Researcher: The target is an MIT domain-containing protein from Xylariales: MPLSSKATLSAALAKARTAVQLDQAQYHDGAKAYYVEVVGMLARVISRASHEKDVKKLEDIRRAYTDRIQQLDALSAGA

The starting antibody Fv, numbered sequentially along each chain, is: VH: QVQLVQSGAEVKKPGASVKVSCKAFGYTFTNYYIHWVRQAPGQGLEWVGWISTYSGKTNYAQKFQGRVTMTRDTSISTAYMELSRLRSDDTAVYYCARAILTPVGIDIWGQGTMVTVSS VL: DIQMTQSPSSVSASVGDRVTIACRASESVLEFLNWYQQRPGKAPQLLIYAADSLASGVPSRFSGSGSGTDFTLTINSLQPEDFATYYCQQGFDSPFTFGGGTKLEIK

Predicted complex (target, then binder):
């Protein structure tokens, strides 16, 4: 396994911080790219999680980023 | 200037409802969640819930489920929290605050709205 | 619900002191831990997010550390404006609960 689940989660959170900072700066294309990467990394962590409670919490977080990606897509489609 | 401006203080009788408004200035309202947090006099902070200003989806602390309703009007960049069946222990300052997404916390708070519930 | 416990509930200190405030979660919140400062009569203000990241405009004398269940806020070289109440909040699982607060008073 290239990264442990803990290491993958930590890397995902660092990228999420960057995504959110770009989003707040209204650099939406850059923010979206990082959110997409985070969602993929979280999916890997979730697939390896052993506890249903942890899965649900991480899924809720991943869904928030997925919803934001869709929101950003809707804004650019209106152009 | 980024800010949230809340409606004025309210005095209510037990059993009544209160609706607090929170108007956003200086940023794109639909890019941020609005959280509501209350603080009873001399007490700590208590999370009430959030609303997605984009979709209108809500998430309430179980303690308030069934008594709280959060809404927003995107045309005037305003969020609302309505609390029904008020009782004396609902006396508190109610704050609205914006947040973008985890891991970033709530970064901008309104000035608070005092709601006093007394017979 | 995830319970957040702060200690101490109050601390008395002098200008120039170093102060450490603890926050403990009843279950892991990973790194999703925020710290807020509330001055008397004012709304809270974000100090620290993601356990150790300073919010915009926050002086470097503030620092945060920890992960999982145990977190610490440290204030180096206390200033007069730092006498306030400090709250932690977990941002991992709804409801996004706060700690009970730590009141920092001038000695």
């Amino acid at each position: 396994m290239p990264l442990s689940s803990k290491a993958t989660l930590s890397a995902a959170l660092a990228k999420a911080r960057t995504a959110v900072q770009l989003d707040q700066a209204q650099y939406h294309d850059g923010a979206k790219a990082y959110y997409v990467e985070v969602v993929g990394m979280l999916a890997r962590v979730i697939s390896r999680a052993s506890h249903e409670k942890d899965v649900k919490k991480l899924e809720d977080i991943r869904r928030a980023y997925t919803d934001r990606i869709q929101q950003l897509d809707a804004l650019s489609a209106g152009a | 200037q980024v800010q949230l401006v809340q409606s004025g203080a309210e005095v209510k009788k037990p059993g009544a409802s209160v609706k607090v408004s929170c108007k956003a200035f200086g940023y794109t309202f639909t890019n941020y969640y609005i959280h509501w947090v209350r603080q009873a006099p001399g007490q700590g902070l208590e999370w009430v819930g959030w609303i997605s200003t984009y979709s209108g989806k809500t998430n309430y602390a179980q303690k308030f489920q069934g008594r709280v309703t959060m809404t927003r009007d995107t045309s005037i960049s305003t969020a609302y929290m309505e609390l029904s069946r008020l009782r004396s222990d609902d006396t508190a300052v109610y704050y609205c605050a914006r947040a973008i997404l985890t891991p970033v916390g709530i970064d901008i708070w309104g000035q608070g709205t005092m709601v006093t519930v007394s017979s | 619900d995830i319970q957040m416990t702060q200690s101490p509930s109050s601390v008395s200190a002098s200008v120039g002191d170093r102060v450490t405030i603890a926050c403990r979660a009843s279950e892991s919140v990973l790194e999703f831990l925020n710290w807020y400062q509330q001055r008397p009569g004012k709304a809270p203000q974000l100090l620290i997010y993601a356990a150790d990241s300073l919010a915009s405009g926050v002086p470097s004398r503030f620092s945060g550390s920890g992960s999982g269940t145990d977190f610490t806020l440290t204030i180096n070289s206390l200033q007069p404006e730092d006498f306030a109440t400090y709250y932690c909040q977990q941002g991992f699982d709804s409801p996004f609960t706060f700690g009970g607060g730590t009141k920092l008073e001038i000695k």

Modeller: Every structure and effect here comes from prediction, with nothing measured in a lab.

Researcher: What does heavy Tyr54→His with light Leu30→Phe/Ser53→Tyr do?

Modeller: The modelled interface improves, and this mutant becomes the baseline. Light Phe30 keeps leucine's contact with target Leu9 and also reaches Met1. Light Tyr53 lies against target Arg17, where serine makes a hydrogen bond, while heavy His54 still meets target Gln71. The added aromatic surface may help, but no swap is isolated.

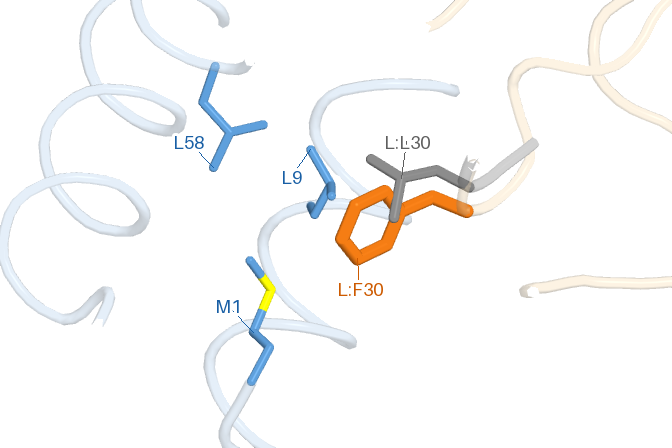
Light Leu30→Phe, with the old side chain gray, the new one orange, and target Met1, Leu9 and Leu58 blue. The close-ups each come from a single predicted structure, whose polar contacts are dashed; the text follows the consensus of the predictions, so the two can differ.

Researcher: And heavy His54→Tyr with light Tyr53→Leu/Asp93→Trp?

Modeller: The calculation disfavors it, so the baseline stands. Light Trp93 touches target Lys57 but cannot form aspartate's salt bridge. Light Leu53 and heavy Tyr54 extend to target Gln21 and Ala74 respectively, yet the binder shifts, and its heavy CDR3 loop loses packing against target Val20, Tyr35 and Ile61.

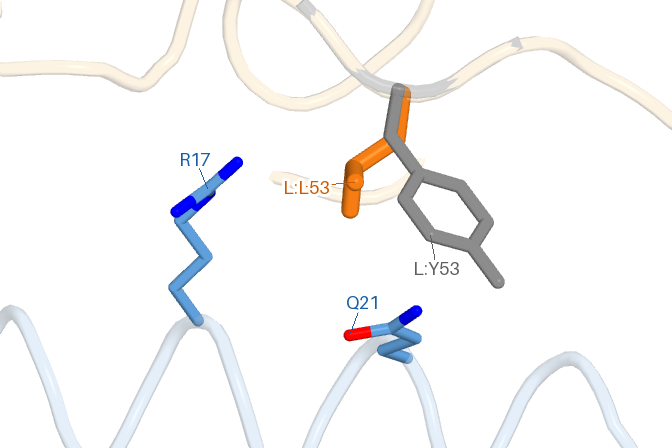
Light Tyr53→Leu beside target Arg17 and Gln21, with the old binder laid onto the new pose.

Researcher: What about heavy Ile100→Phe with light Glu27→Tyr?

Modeller: The modelled interaction gets stronger, and both swaps are kept. Heavy Phe100 covers target Val20, Asp23 and Gln24 as isoleucine does, and also reaches Arg68. Light Tyr27 trades glutamate's salt bridging for packing against target Lys53 and a hydrogen bond to Asp54. Light Glu31 also gains a hydrogen bond to target Ser10. Either ring could be responsible.

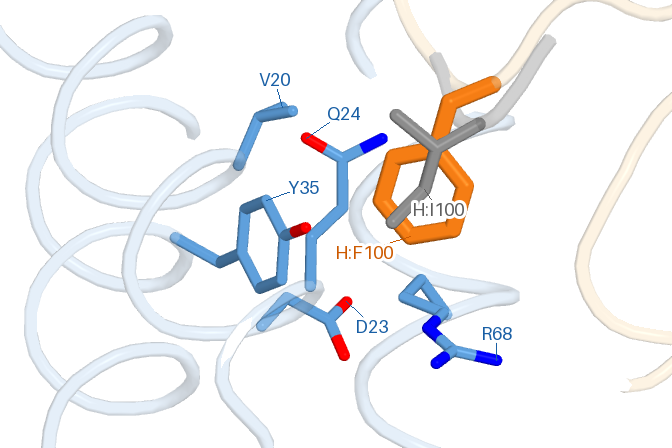
Heavy Ile100→Phe among target Val20, Asp23, Gln24, Tyr35 and Arg68.

Researcher: How does heavy Phe100→Asn/Leu101→Glu fare?

Modeller: It is strongly disfavored and dropped. In the baseline, these neighbors cover target Val20, Tyr35, Tyr65 and Arg68. The mutant cannot be placed reliably, so its contacts are unknown, but polar groups are probably costly to bury on that largely hydrophobic surface.

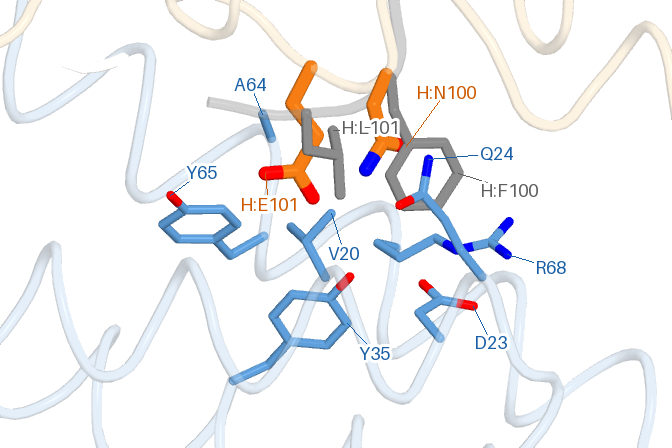
Heavy Phe100→Asn/Leu101→Glu laid onto the earlier pose, near target Val20, Tyr35, Tyr65 and Arg68.

Researcher: Take heavy Thr102→Asn with light Glu31→Arg/Tyr53→Lys.

Modeller: The modelled interface deteriorates, and the baseline holds. Light Arg31 and Lys53 both bring positive charge close to target Arg17, which suggests repulsion, and the hydrogen bond to target Ser10 disappears. The binder moves, with heavy Asn102 keeping the backbone hydrogen bond to target Tyr65 but losing threonine's contact with Ile61.

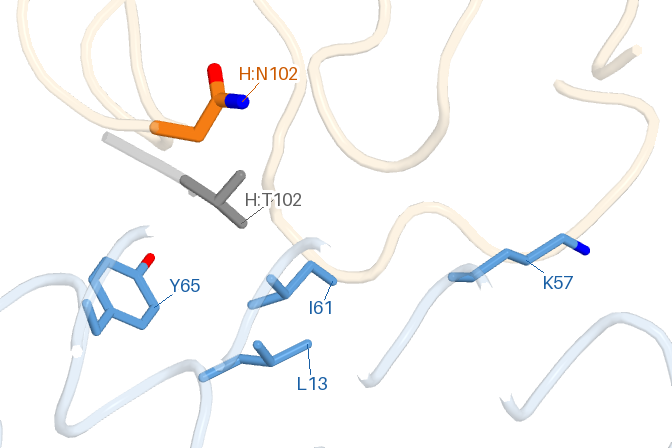
Heavy Thr102→Asn with target Leu13, Lys57, Ile61 and Tyr65.

Researcher: What happens with heavy Asn31→Asp/Pro103→Met and light Phe92→Met?

Modeller: The calculation disfavors them heavily, and none is kept. Beforehand, heavy Asn31 hydrogen-bonds to target Arg68, heavy Pro103 rests on target Ala16 and Arg17, and light Phe92 lies along target Lys53, Asp54 and Lys57. No dependable arrangement emerges afterward, so the contacts cannot identify the cause.

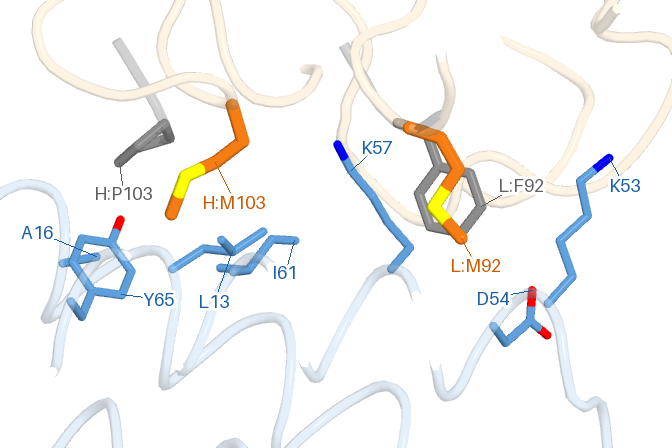
Light Phe92→Met and heavy Pro103→Met near target Ala16, Lys53, Asp54, Lys57 and Tyr65.

Researcher: And heavy Phe100→Asp with light Gly91→Trp/Asp93→Gln?

Modeller: This mutant is also strongly disfavored and discarded, with no trustworthy placement. It removes the ring over target Val20 and the acid paired with target Lys53. Tryptophan might also crowd the site where the backbone of light Gly91 hydrogen-bonds to target Lys57.

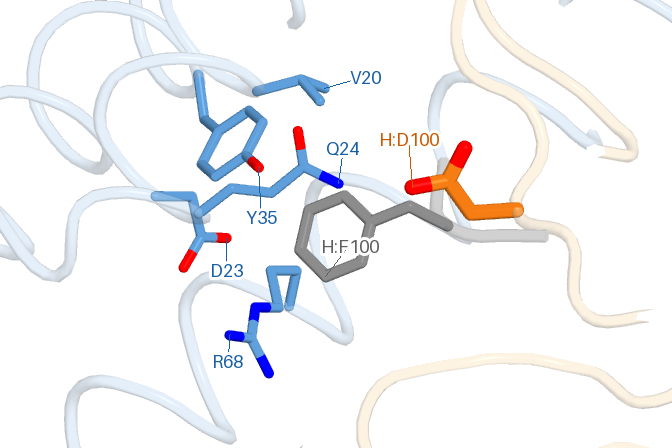
Heavy Phe100→Asp laid onto the earlier pose, beside target Val20, Asp23 and Gln24.

Researcher: What about heavy Thr102→Asn with light Tyr53→Leu?

Modeller: The modelled interface deteriorates sharply, so neither stays. Heavy Thr102 touches target Ile61 in the baseline, and light Tyr53 covers target Arg17. Both swaps also occur in earlier disfavored mutants, but never alone, and this pose is too uncertain to explain the loss.

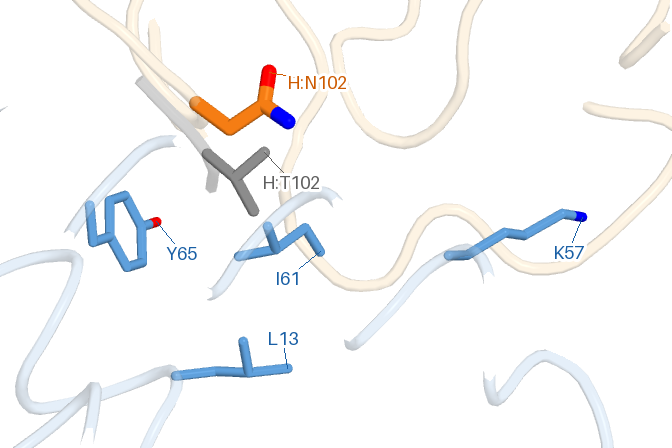
Heavy Thr102→Asn near target Leu13, Lys57, Ile61 and Tyr65.

Researcher: How about heavy Tyr33→Asn/Pro103→Ser?

Modeller: The modelled interaction gets much weaker, and the baseline remains. Heavy Tyr33 only grazes target Ala64, and asparagine finds no lasting partner. Heavy Ser103 hydrogen-bonds to target Tyr65 instead of resting on Ala16 and Arg17, while its loop neighbors lose packing against target Tyr35, Ile61 and Arg68. Proline's rigidity may hold this loop in shape.

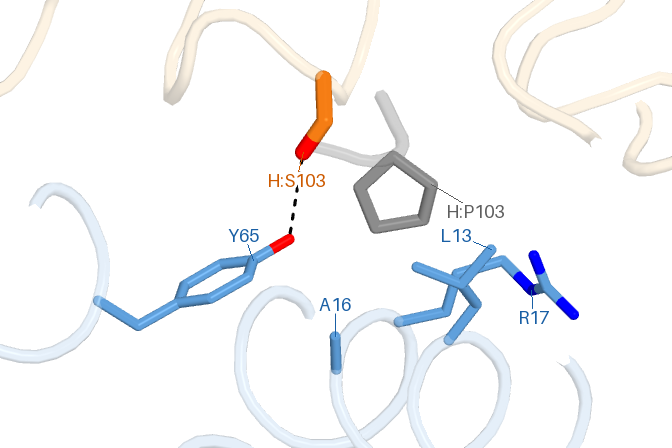
Heavy Pro103→Ser with target Leu13, Ala16, Arg17 and Tyr65.

Researcher: Consider heavy Phe100→Leu with light Asp93→Glu.

Modeller: It is disfavored by a wide margin and set aside. Heavy Leu100 retains target Val20 but loses Asp23, Gln24 and Arg68. Light Glu93 touches target Lys57 and lacks aspartate's salt bridge to Lys53. Preserving hydrophobicity and charge is not enough here.

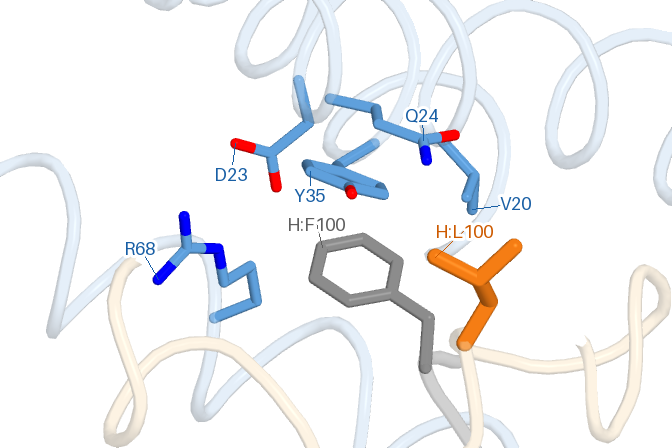
Heavy Phe100→Leu among target Val20, Asp23, Gln24 and Arg68.

Researcher: And heavy His54→Tyr/Phe100→Ile/Thr102→Pro?

Modeller: The modelled interaction is essentially unchanged, so the baseline stays. Heavy Tyr54 touches target Gln71 without histidine's hydrogen bond, and heavy Pro102 preserves threonine's contacts with target Ile61 and Tyr65. Heavy Ile100 reaches only target Val20, just as leucine does, so shorter reach alone cannot explain the previous result. New packing elsewhere, including heavy Leu101 on target Ala64, may compensate.

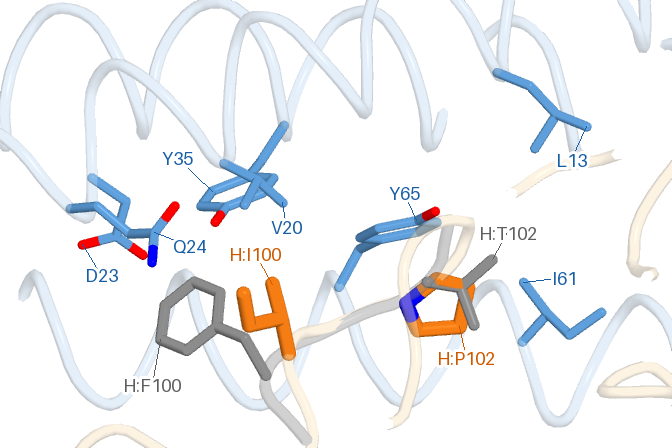
Heavy Phe100→Ile/Thr102→Pro near target Val20, Gln24, Ile61 and Tyr65.

Researcher: What does heavy His54→Tyr with light Phe92→Tyr give?

Modeller: The calculation favors it, making it the new baseline. The ring at light 92 moves from target Lys53, Asp54 and Lys57 onto Lys57, Leu58 and Ile61, and now hydrogen-bonds to Asp54. Light Asp93 pairs with target Lys57. Since heavy Tyr54 again gives up the hydrogen bond to target Gln71, light Tyr92 is the likelier contributor, though it is not isolated.

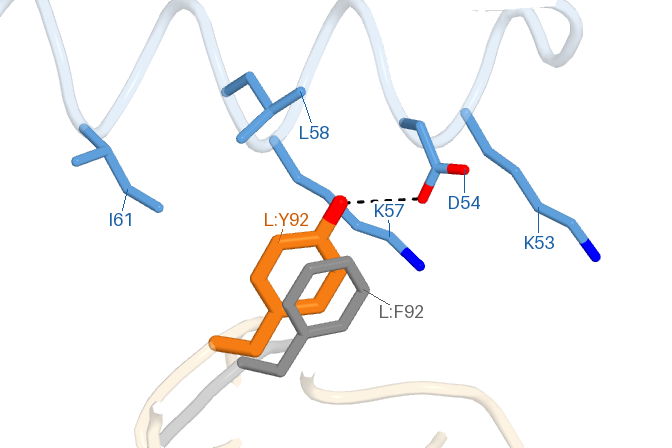
Light Phe92→Tyr with target Lys53, Asp54, Lys57, Leu58 and Ile61.

Researcher: What about light Tyr27→Glu/Tyr92→Phe?

Modeller: The modelled interaction gets weaker, so both tyrosines stay. Each hydrogen-bonds to target Asp54, and neither replacement does. Light Glu27 forms a salt bridge with target Lys57, apparently too little to compensate, while light Phe92 also loses target Leu58.

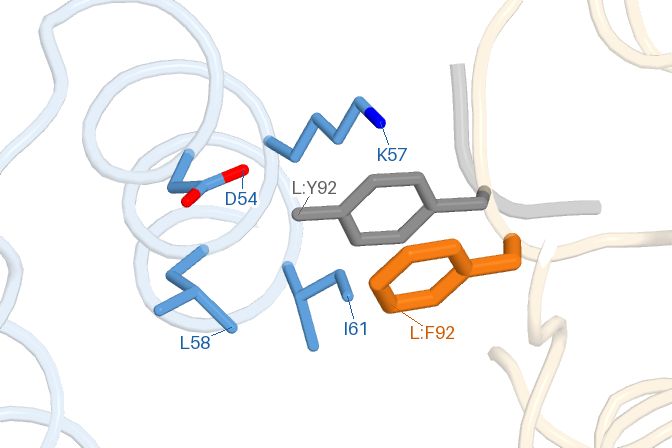
Light Tyr92→Phe beside target Asp54, Lys57, Leu58 and Ile61.

Researcher: And light Phe30→Leu/Asp52→Ser/Tyr92→Phe?

Modeller: That is disfavored and not carried forward. Light Leu30 loses target Met1 and only brushes Leu9. Light Phe92 touches target Asp54 but has no hydroxyl to bond with it. Neither side chain at light 52 holds a consistent target contact.

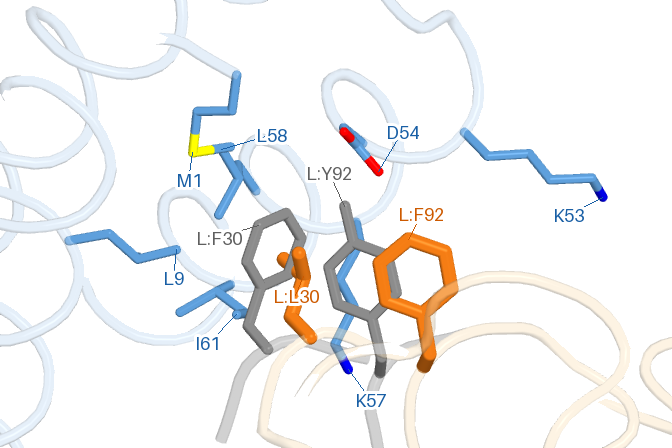
Light Phe30→Leu/Tyr92→Phe near target Met1, Leu9, Lys53, Asp54 and Lys57.

Researcher: What if it is just light Phe30→Leu/Tyr92→Phe?

Modeller: The modelled interface deteriorates greatly, and the baseline stands. Light Leu30 keeps target Leu9, and light Phe92 keeps target Lys57, Leu58 and Ile61, but the Met1 contact and that ring's hydrogen bond to Asp54 are gone. Light Glu31 loses its bond to target Ser10, as in the previous mutant. The contacts do not explain why this loss is larger.

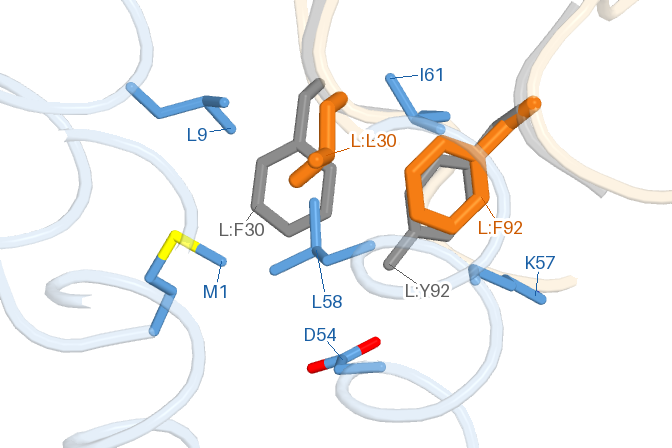
Light Phe30→Leu/Tyr92→Phe with target Met1, Leu9, Asp54, Leu58 and Ile61.

Researcher: How does light Glu31→Asp/Asp93→Glu fare?

Modeller: The calculation disfavors it, so the original acids remain. The shorter light Asp31 leaves target Ser10 and Leu13 for a salt bridge with Arg17. Light Glu93 preserves the bridge to target Lys57, while light Tyr92 loses target Leu58. With charge unchanged, side-chain length seems to matter.

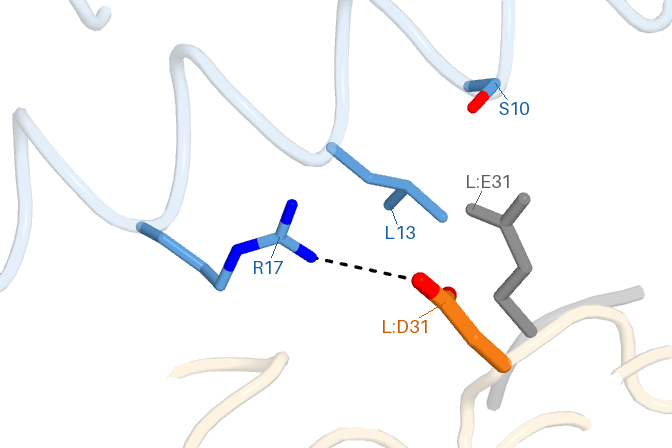
Light Glu31→Asp beside target Ser10, Leu13 and Arg17.

Researcher: And heavy Tyr33→Ile/Pro103→Ile?

Modeller: The modelled interaction gets weaker, and neither swap is kept. Heavy Ile33 loses tyrosine's faint contact with target Ala64. Heavy Ile103 meets target Tyr65 rather than Ala16, while heavy Thr102 lets go of that tyrosine and heavy Leu101 loses target Arg68. This again suggests that proline positions its neighbors.

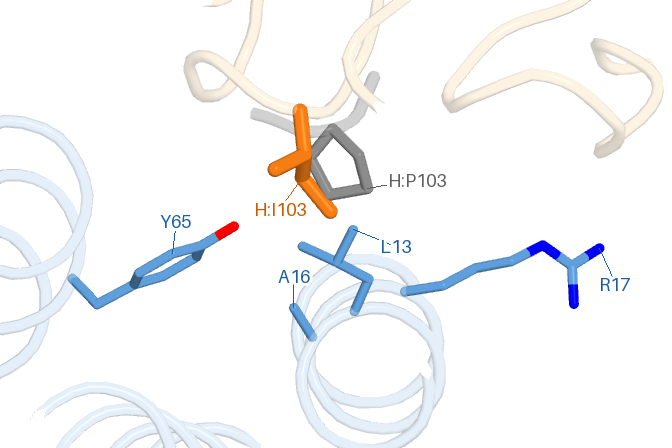
Heavy Pro103→Ile near target Leu13, Ala16, Arg17 and Tyr65.

Researcher: What about heavy Thr102→Ser/Pro103→Ala?

Modeller: It is strongly disfavored and dropped. Heavy Ser102 loses both the packing and the backbone hydrogen bond to target Tyr65, merely skimming Ala64. Heavy Ala103 leaves target Ala16 and hardly reaches Tyr65, and heavy Leu101 loses target Arg68. The smaller residues probably leave the loop poorly seated.

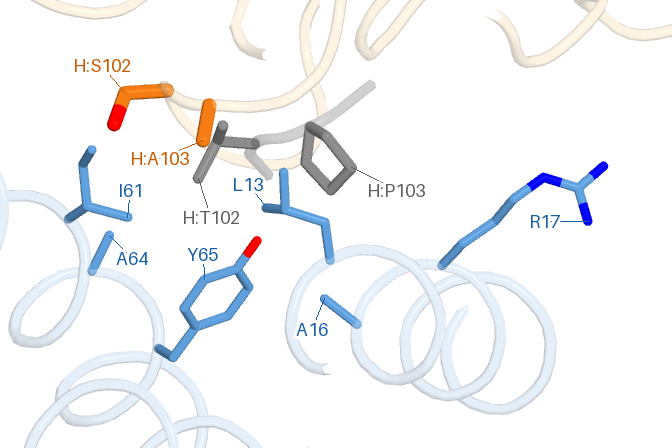
Heavy Thr102→Ser/Pro103→Ala with target Ala16, Ile61, Ala64 and Tyr65.

Researcher: Which design comes out best overall?

Modeller: The one carrying heavy Ile100→Phe and light Glu27→Tyr/Leu30→Phe/Ser53→Tyr/Phe92→Tyr, with heavy 54 back at tyrosine. The calculation favors it greatly over the start and predicts its interface with confidence. Its sequence is: VH: QVQLVQSGAEVKKPGASVKVSCKAFGYTFTNYYIHWVRQAPGQGLEWVGWISTYSGKTNYAQKFQGRVTMTRDTSISTAYMELSRLRSDDTAVYYCARAFLTPVGIDIWGQGTMVTVSS VL: DIQMTQSPSSVSASVGDRVTIACRASYSVFEFLNWYQQRPGKAPQLLIYAADYLASGVPSRFSGSGSGTDFTLTINSLQPEDFATYYCQQGYDSPFTFGGGTKLEIK

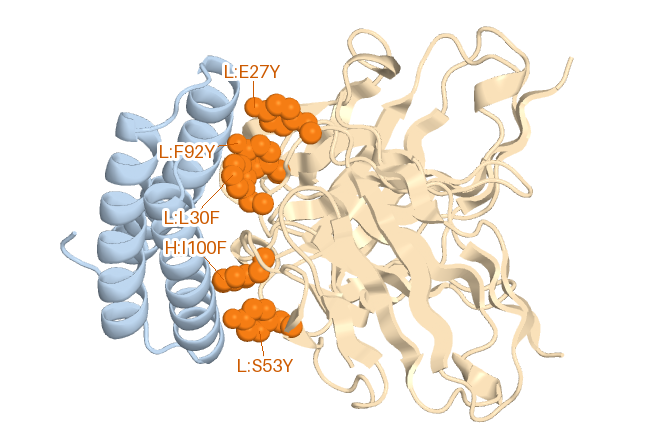
The final complex, with the target pale blue, the binder pale orange and side chains that differ from the start as orange spheres.

Researcher: So what does this target want from a binder?

Modeller: The swaps come in groups, so individual preferences are inferred. The predictions favor a largely hydrophobic heavy CDR3 against the target's helices: heavy Phe100 over target Val20, heavy Leu101 against target Tyr35 and Tyr65, heavy Thr102 with its backbone bond to target Tyr65, and heavy Pro103 on target Ala16. Heavy Ile100 and Pro102 are tolerated together, and both histidine and tyrosine appear at heavy 54 in favored designs.

On the light chain, they favor aromatic rings, with Phe30 at target Met1 and Leu9, Tyr53 against target Arg17, and Tyr27 and Tyr92 hydrogen-bonding to target Asp54. They also favor acids of a particular length, light Glu31 for target Ser10 and light Asp93 for target Lys57. They disfavor mutants that make heavy 100 or 101 polar, replace heavy Pro103, bring positive charge near target Arg17, or remove the hydroxyls facing target Asp54.